Shaping a minibinder against the ribonuclease P protein component

A lone tryptophan sits on a strand of this target, with a leucine and a methionine nearby and many arginines and lysines around them. The target is the ribonuclease P protein component from Planctomycetota, part of the enzyme that trims precursor tRNA. Every structure and outcome here is computed, and none has been measured at the bench.

Target sequence: MSMNQMSMAEGVVEIAEPVKRLTLPKNRRLVSNRQFKAVLDRRRRAGDALLTLWVAENRCGHARLGVSVGKSCGNAVVRNRLKRLMREAFRLSQEQVPAGYDYVLMISAGMARKLKHPKHGPETVRSLTRQKVQTSLLALARTCFETDSAGRSRPQSNGPQHGSAQ

Starting binder, 69 residues: MTLAEYKQRRKDYEDFAQDKENDMRDELADAIRNGASEGDLQDIIDLYKTILEPIQEMMAELKAKFEAQ

Computed backbone of the complex, before any changes:
Amino acid sequence: MSMNQMSMAEGVVEIAEPVKRLTLPKNRRLVSNRQFKAVLDRRRRAGDALLTLWVAENRCGHARLGVSVGKSCGNAVVRNRLKRLMREAFRLSQEQVPAGYDYVLMISAGMARKLKHPKHGPETVRSLTRQKVQTSLLALARTCFETDSAGRSRPQSNGPQHGSAQ
Amino acid sequence: MTLAEYKQRRKDYEDFAQDKENDMRDELADAIRNGASEGDLQDIIDLYKTILEPIQEMMAELKAKFEAQ
């Protein structure tokens, strides 16, 4: 790390204006079973091959995220990686989703099957990226909220259909 | 969707529901070993009931969609 660390100003000390930091501190996380239940009870959900997303209005004025990864998805290392991917995807998506809502992310039933495969599960875990999770999250959020803009009281949750979400 | 796709998706939901029941049993057992209150145990039960009910609804929706095609 000699002089290259210090003399490479363009590579080491790029003093650009700080990018506005998107954070997901612990007070913006759903942690109690009652908080999770409140979101799920709203029955506003959308799902794809990777995730199921649930949304509910909140009264705190900023977005909160809960992630639910059951023991059947793998050991603690796998579960923690999945939770990190979901939290990172949400953290980077905060300006693209409504702020007055609580969000719950779960692994879809089909993905849970793939993660449990004794020989292919590890490769399935390795193939998941924050970008894939973020793409799914944003699409599911659009589905959840498009039904409200059409004046319906809750989204229809029939899974992906040809043509559109309602 | 094909019959094979329907059967696989139905089985995925059935297995997922069983996984959630197993997760609940494990979580309750851990909570009991750790001295959890009756209220804490009831919160676990209530959450898992709330998780399981939508899975049954999703299975019913899947079946109706397959039968209407």
């Amino acid at each position: 790390m000699s002089m290259n660390q210090m003399s490479m100003a363009e590579g080491v000390v790029e003093i650009a204006e700080p990018v506005k930091r998107l954070t997901l501190p612990k007070n913006r996380r759903l942690v109690s079973n009652r908080q999770f239940k409140a979101v799920l009870d709203r029955r506003r959900r959308a799902g794809d091959a990777l995730l199921t997303l649930w949304v509910a209005e909140n009264r705190c004025g900023h977005a909160r995220l809960g992630v639910s990864v059951g023991k059947s998805c793998g050991n603690a290392v796998v579960r923690n990686r999945l939770k990190r991917l979901m939290r990172e995807a949400f953290r980077l998506s905060q300006e693209q989703v409504p702020a007055g809502y609580d969000y719950v992310l779960m692994i879809s039933a089909g993905m849970a099957r793939k993660l449990k495969h004794p020989k292919h599960g590890p490769e399935t875990v390795r193939s998941l990226t924050r970008q894939k999770v973020q793409t799914s999250l944003l699409a599911l959020a659009r589905t959840c909220f498009e039904t409200d803009s059409a004046g319906r009281s809750r989204p229809q949750s029939n899974g992906p259909q040809h043509g559109s979400a309602q | 969707m094909t019959l094979a796709e329907y059967k696989q998706r139905r089985k995925d939901y059935e297995d997922f529901a069983q996984d959630k029941e197993n997760d609940m049993r494990d979580e309750l057992a851990d909570a009991i070993r750790n001295g959890a209150s009756e209220g804490d145990l009831q919160d676990i039960i209530d959450l898992y009931k709330t998780i399981l009910e939508p899975i049954q609804e999703m299975m019913a929706e899947l079946k109706a969609k397959f039968e209407a095609q």

The binder meets the target through two helices. Each round mutates the working design, the best binder so far, and is judged against it.

Round 1 tries Gln8→Tyr in the first helix, where the glutamine rests against the target's Arg113. With tyrosine in place, the binder is predicted to fall far behind the working design. No reliable bound structure emerges, so we can only guess that the ring is too bulky here.

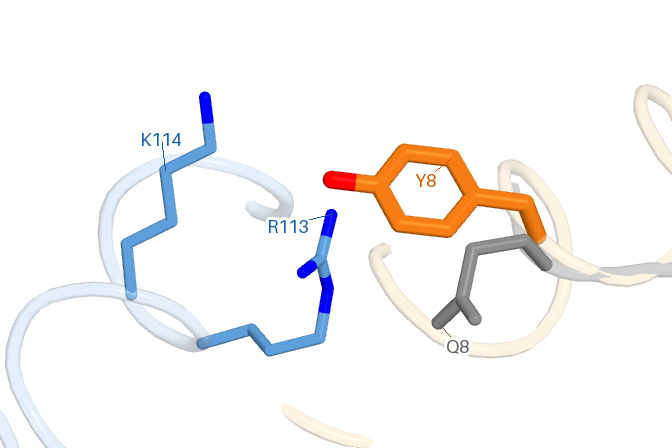
Gln8→Tyr on the earlier design's pose, near Arg113 and Lys114, with the old side chain gray, the new one orange and target residues blue. Dashes in these pictures mark polar contacts in a single prediction; the discussion ignores those that don't recur across predictions.

Round 2 makes Met59→Lys in the second helix, at a position with no lasting target contact. The prediction is that the binder will bind better, and the mutation is kept. The lysine makes no lasting contact either, so the interface does not explain the gain. Perhaps a charged side chain suits the binder's own surface here.

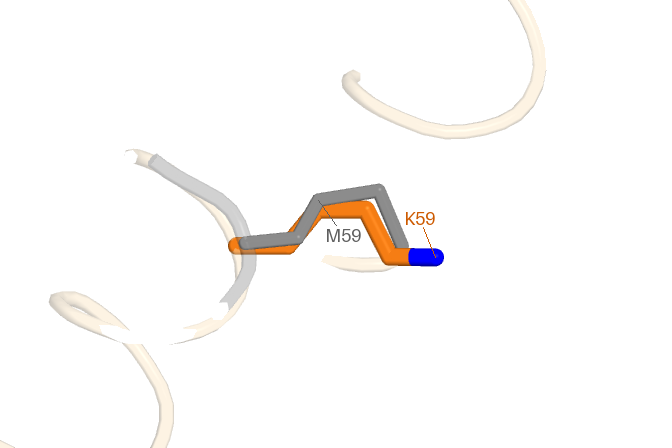
Met59→Lys, with no target residue near enough to draw.

Round 3 tests Gln8→Met, again replacing the side chain that lies against the target's Arg113. In silico, this looks like a major downgrade, once more without a dependable pose. Flexible methionine fails as tyrosine does, so bulk alone is a poor explanation. Glutamine's polar amide may be what matters.

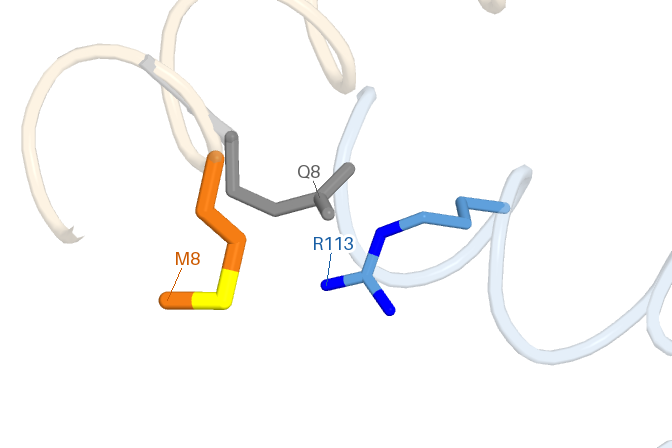
Gln8→Met on the earlier design's pose, beside the target's Arg113.

Round 4 introduces Phe66→Tyr near the binder's C-terminus, where the phenylalanine has no steady hold on the target. Against the working design, the variant ranks about equal in predicted binding. The added hydroxyl finds no target partner, and the mutation is not kept.

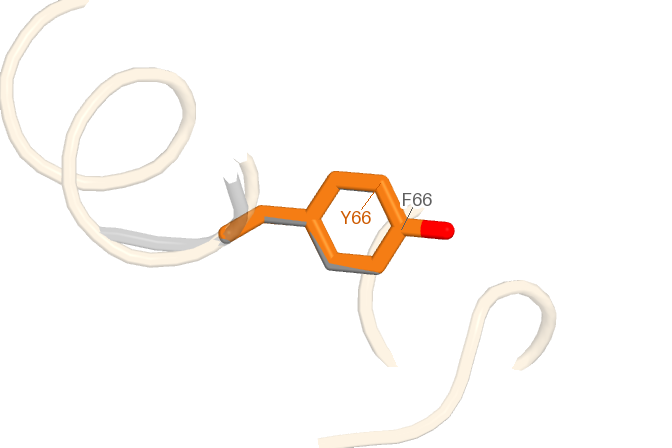
Phe66→Tyr, with the old binder laid onto the new pose and no target residue in range.

Round 5 pairs Glu57→Asn with Glu61→Asp. Both glutamates form salt bridges to the target's Arg45, and Glu57 also reaches its Arg43. I read the prediction as a large loss for binding. Neither replacement holds the target and the pose shifts, although the binder's Asp23 picks up the target's Gly70 and Ser72. Both new side chains are shorter and one is uncharged, which probably loosens the grip on the arginines, but we cannot divide the blame.

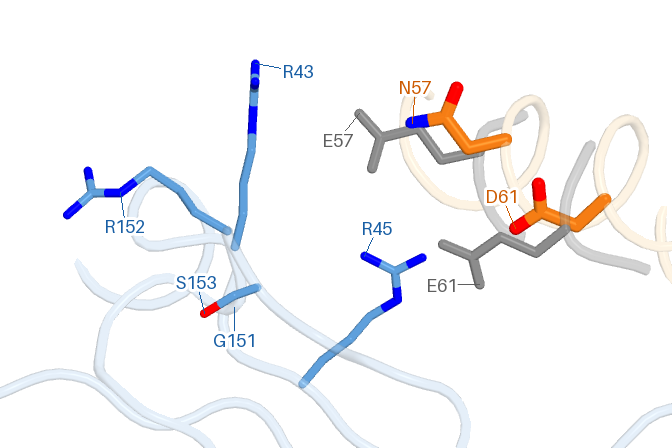
Glu57→Asn and Glu61→Asp, with the target's Arg43 and Arg45.

Round 6 combines Asp43→Glu and Glu61→Ser, whose original residues form salt bridges with the target's Arg34 and Arg45, respectively. Predicted affinity drops sharply, and no trustworthy pose remains. Serine cannot supply the lost charge, and the longer acid may sit badly at position 43. Either could be responsible.

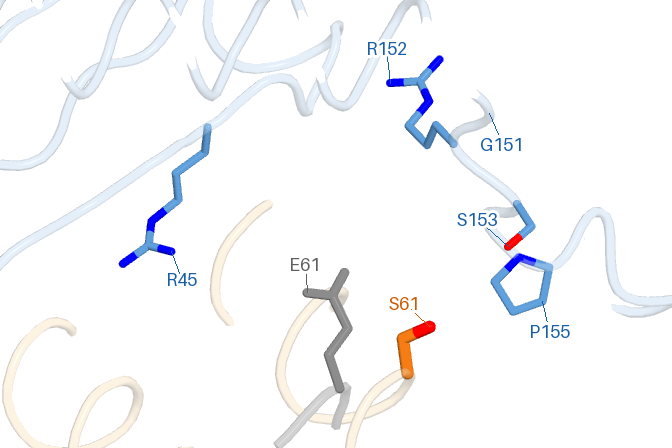
Glu61→Ser, near the target's Arg45 and Arg152.

Round 7 brings Glu27→Asp and Ile51→Met. Glu27 hydrogen-bonds to the target's Asn33, while Ile51 lies against its Leu40 and Met106. With both in place, the binder appears in the model to outbind the working design, and both are carried forward. Asp27 lets go of the target, Met51 keeps the same hydrophobic partners, and Asp23 now touches the target's Gly70 and hydrogen-bonds to Ser72. A small reseating of the helices may help, but neither mutation can claim the credit alone.

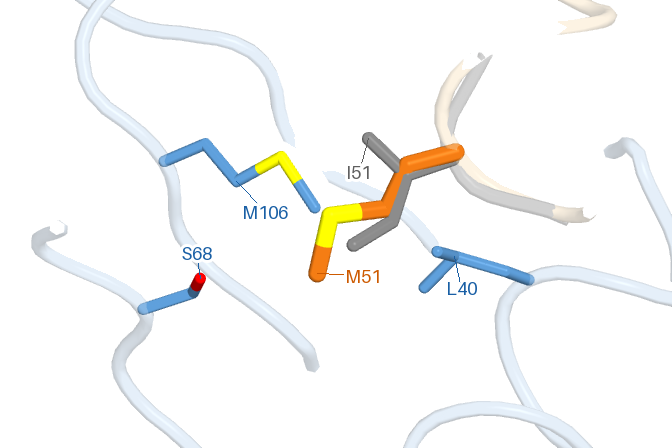
Ile51→Met, among the target's Leu40, Ser68 and Met106.

Round 8 tries Asp12→Tyr. The aspartate nestles against the target's Ala109, Gly110 and Arg113, forming a salt bridge with the arginine. If this mutation is made, the binder is expected to bind much worse. No convincing pose is found. Alanine and glycine let a partner helix come very close, which probably leaves too little room for a ring.

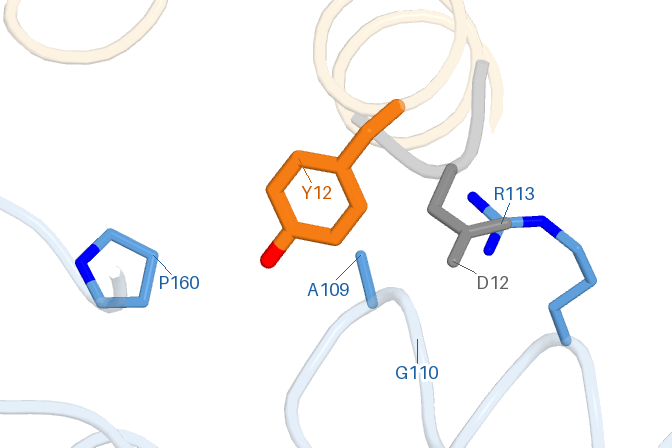
Asp12→Tyr, beside the target's Ala109, Gly110 and Arg113.

Round 9 makes Ile44→Gln and Lys65→Glu. Ile44 only grazes the target's Asn33, and Lys65 has no persistent contact. Computationally, the pair looks like a wash and is set aside. Gln44 still grazes Asn33, and Glu65 finds no partner. Elsewhere, Asp23 gives up the target's Gly70 and Ser72 for Lys71, Asp19 bonds to Ser72 and Asp27 pairs with Lys71. The binder's acids seem able to trade partners here.

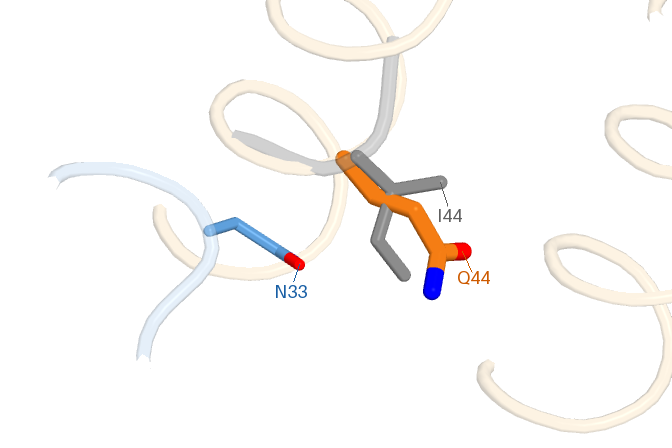
Ile44→Gln, next to the target's Asn33.

Round 10 tests Asp26→Glu, where the aspartate leans on the target's Lys71. The variant ranks level with the working design in predicted binding and is not adopted. Glu26 touches the same lysine, whose flexibility probably accommodates either length. The binder's Met51 loses touch with the target's Leu40 at no evident cost.

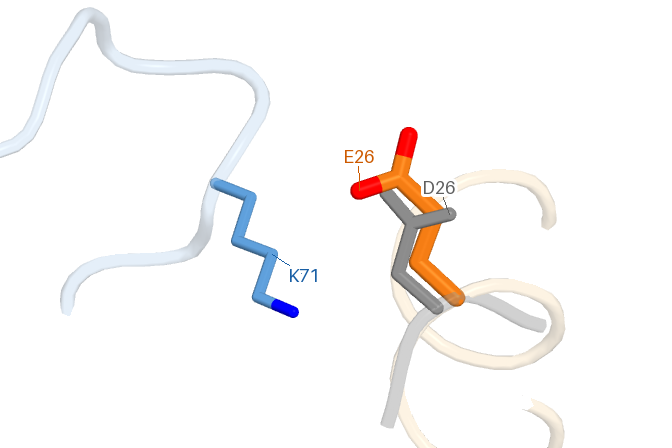
Asp26→Glu, beside the target's Lys71.

Round 11 introduces Asp30→Glu, replacing a salt-bridge partner of the target's Lys71. As I read the model, this is a non-event for binding, so Asp30 stays. Glu30 disengages, but Asp26 takes over the bridge, which may cushion the loss. Asp19 again replaces Asp23 at the target's Ser72.

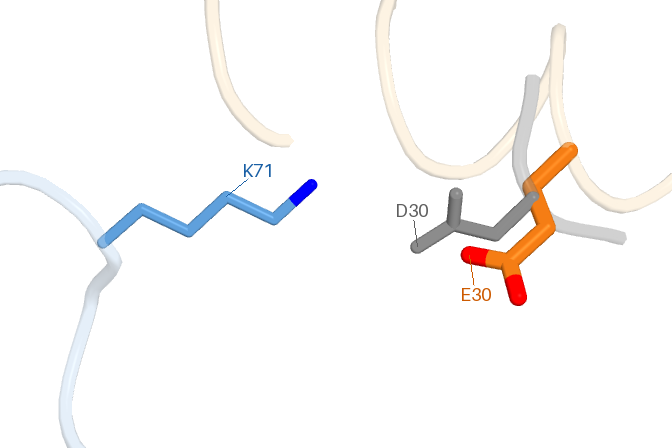
Asp30→Glu, near the target's Lys71.

Round 12 takes Lys65→Glu by itself, at a position without steady target contact. Predicted affinity goes down steeply. Glu65 also lacks a partner, and the only contact lost is between the binder's Met58 and the target's tryptophan, Trp54. That hardly explains so large a drop, especially as the same mutation is tolerated alongside Ile44→Gln. Its effect may depend on context.

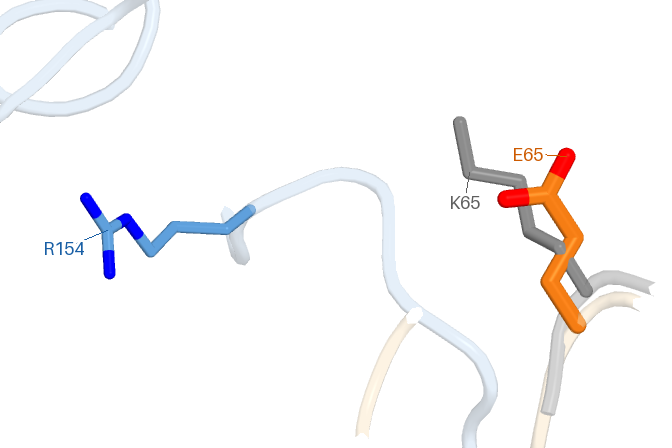
Lys65→Glu, near the target's Arg154.

Round 13 pairs Asp43→Glu with Glu53→Asp. The original acids form salt bridges to the target's Arg34 and Arg43, respectively. With these swaps, the modelled binder badly underperforms the working design. Glu43 merely brushes Arg34, Asp53 loses its partner, and the bridge from Glu61 to the target's Arg45 disappears too. The net charge is unchanged, so placement of the acids probably matters, though neither swap is tested alone.

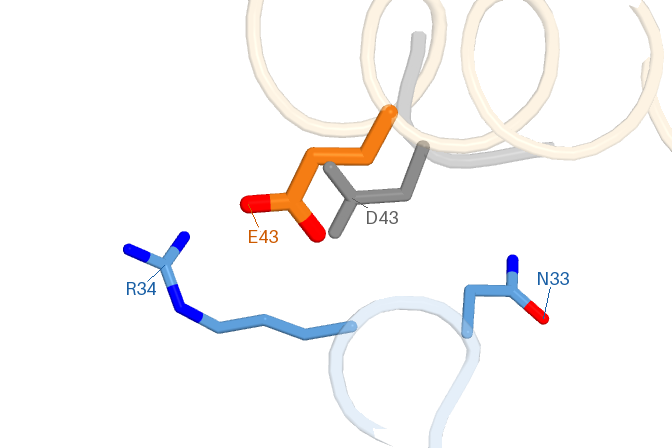
Asp43→Glu, with the target's Asn33 and Arg34.

Round 14 tries Leu47→Tyr. The leucine fits against Asn33, Phe36 and Lys37 on a target helix. The model predicts that the binder will bind far worse. Tyrosine keeps those neighbors and adds the target's Leu40, but the pose moves and Asp23 loses Gly70 and Ser72. The larger ring probably levers the binder out of position, so touching more of the target need not help.

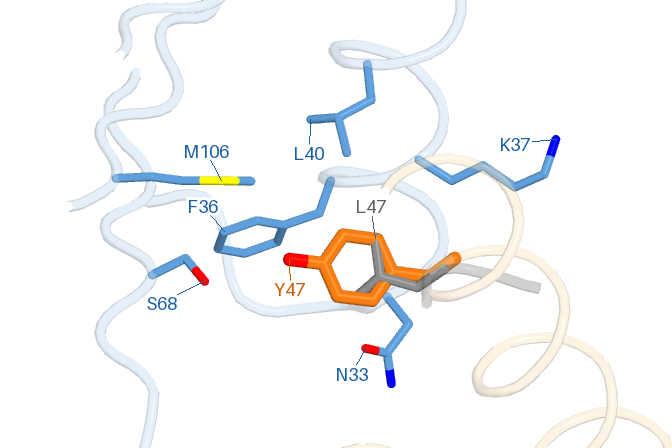
Leu47→Tyr, among the target's Asn33, Phe36, Lys37 and Leu40.

Round 15 combines Asp23→Asn and Glu61→Ser. Asp23 touches the target's Gly70 and hydrogen-bonds to Ser72 and the backbone of Lys71 and Ser72, while Glu61 pairs with its Arg45. In silico, this looks like a severe downgrade. Asn23 only skims the loop, Ser61 holds nothing, and Asp12 slips off the target's Ala109 and Gly110. Removing two negative charges likely hurts against so basic a surface. Every variant lacking Glu61 fares badly, though always with a second mutation.

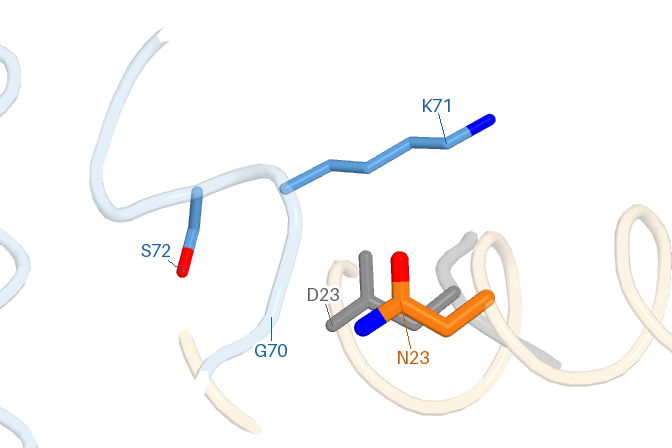
Asp23→Asn, facing the target's Gly70, Lys71 and Ser72.

Round 16 makes Pro54→Asn in the second helix, where the proline rests on the target's Arg43 and Trp54. This variant ranks higher for predicted binding and becomes the working design. Asn54 still lies against Trp54 and now hydrogen-bonds to it, to Arg45 and to the backbone of the target's Leu40. The binder's Phe16 also gains the target's Met106, while Thr50 and Met58 give up Lys37 and Trp54, respectively. An amide can both donate and accept hydrogen bonds, as proline's ring cannot, which probably explains the gain. Removing proline may also relax the helix.

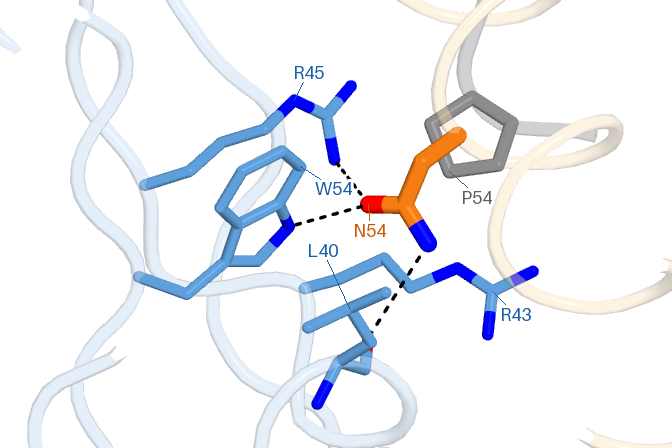
Pro54→Asn, among the target's Leu40, Arg43, Arg45 and Trp54.

Round 17 tests Asp12→Asn with Asp26→Glu. Asp12 sits against the target's Ala109 and Gly110 and pairs with Arg113, while Asp26 touches its Lys71. I take the computed result as neutral for binding, and neither is kept. Both replacements retain their neighbors, though the Arg113 salt bridge is gone. Set beside Asp12→Tyr, this suggests that size matters more than charge at position 12.

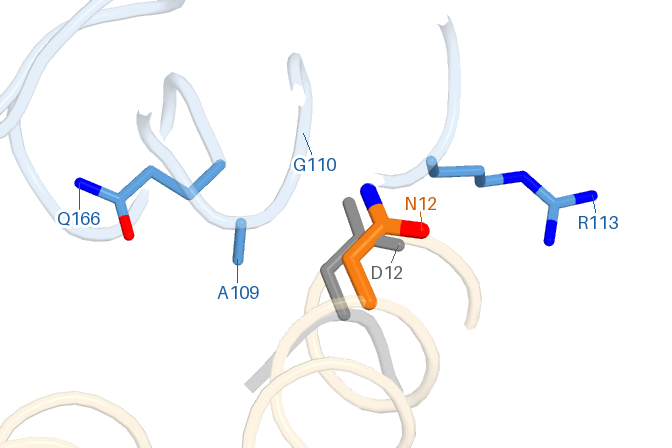
Asp12→Asn, beside the target's Ala109, Gly110 and Arg113.

Round 18 brings Arg9→Glu and Met51→Ile. Arg9 has no regular target contact, and Met51 lies on the target's Leu40 and Met106. Predicted affinity stays about the same, so the working design stands. Glu9 finds no partner, Ile51 covers the same patch, and Thr50 regains the target's Lys37. Either hydrophobic residue seems to serve, another reason not to credit Met51 alone for round 7.

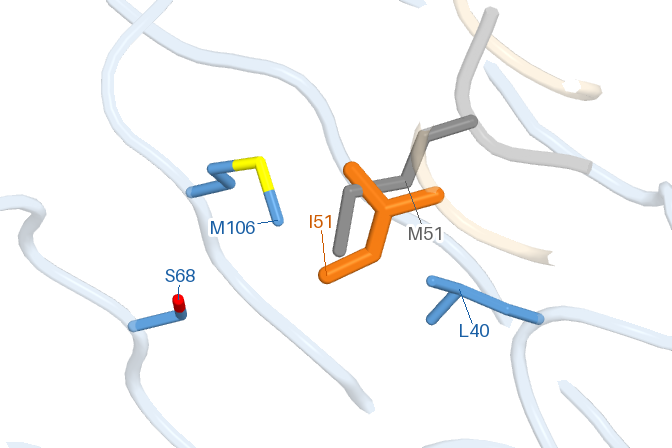
Met51→Ile, among the target's Leu40, Ser68 and Met106.

Round 19 tries Phe16→Tyr, where the ring covers the target's Met106, Ala109 and Ala112. With tyrosine in place, the binder is predicted to match the working design, and Phe16 stays. Tyr16 keeps the alanines and hydrogen-bonds to the backbone of the target's Ile107, but leaves Met106. The polar gain and hydrophobic loss may cancel.

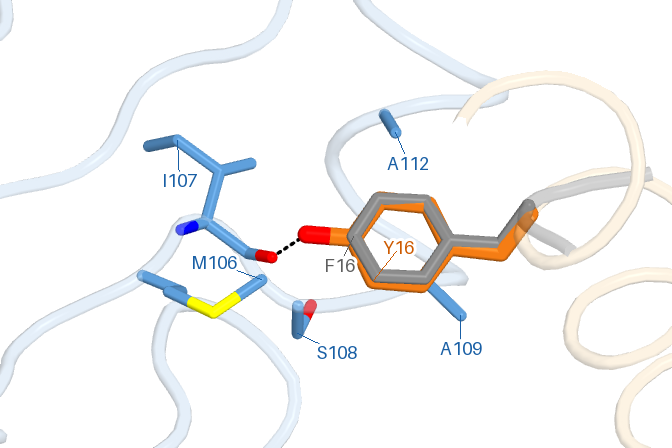
Phe16→Tyr, near the target's Met106, Ile107, Ala109 and Ala112.

The best design overall comes from round 16 and carries Glu27→Asp, Ile51→Met, Pro54→Asn and Met59→Lys. It has a confidently modelled interface and ranks far above the starting binder in predicted binding.

Final binder: MTLAEYKQRRKDYEDFAQDKENDMRDDLADAIRNGASEGDLQDIIDLYKTMLENIQEMKAELKAKFEAQ

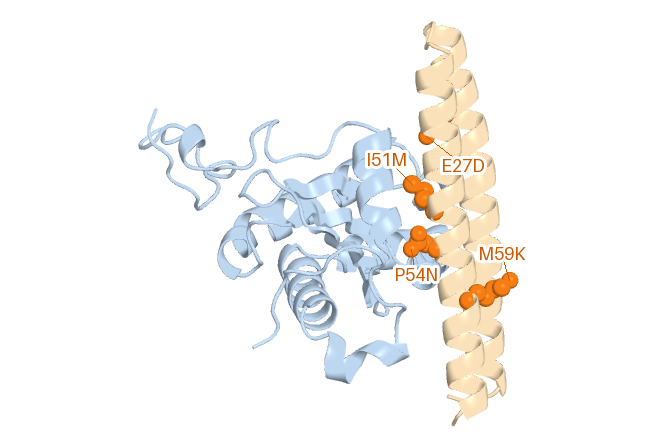
The final complex, with the target pale blue, the binder pale orange and side chains that differ from the start as orange spheres.

For this target, the predictions favor a snug hydrophobic center bordered by well-placed acids. The center wants leucine at binder position 47, methionine or isoleucine at 51 and an aromatic ring at 16, together covering the target's Phe36, Leu40, Met106, Ala109 and Ala112. Binder position 54 does better with asparagine, which hydrogen-bonds around the target's Trp54. Near the target's Arg113, the predictions favor glutamine at 8 and a small aspartate or asparagine at 12. Lysine at 59 is also preferred, for reasons the contacts leave open.

At the border, the evidence comes from paired mutations. It favors keeping Asp43 facing the target's Arg34, and Glu53, Glu57 and Glu61 facing its Arg43 and Arg45. The acids near the target's Lys71 and Ser72 look more forgiving, though Asp23 is safest left alone. The changes to avoid are tyrosine at 8, 12 or 47, methionine at 8, Lys65→Glu on its own, and resizing or neutralizing the second helix's salt-bridging acids.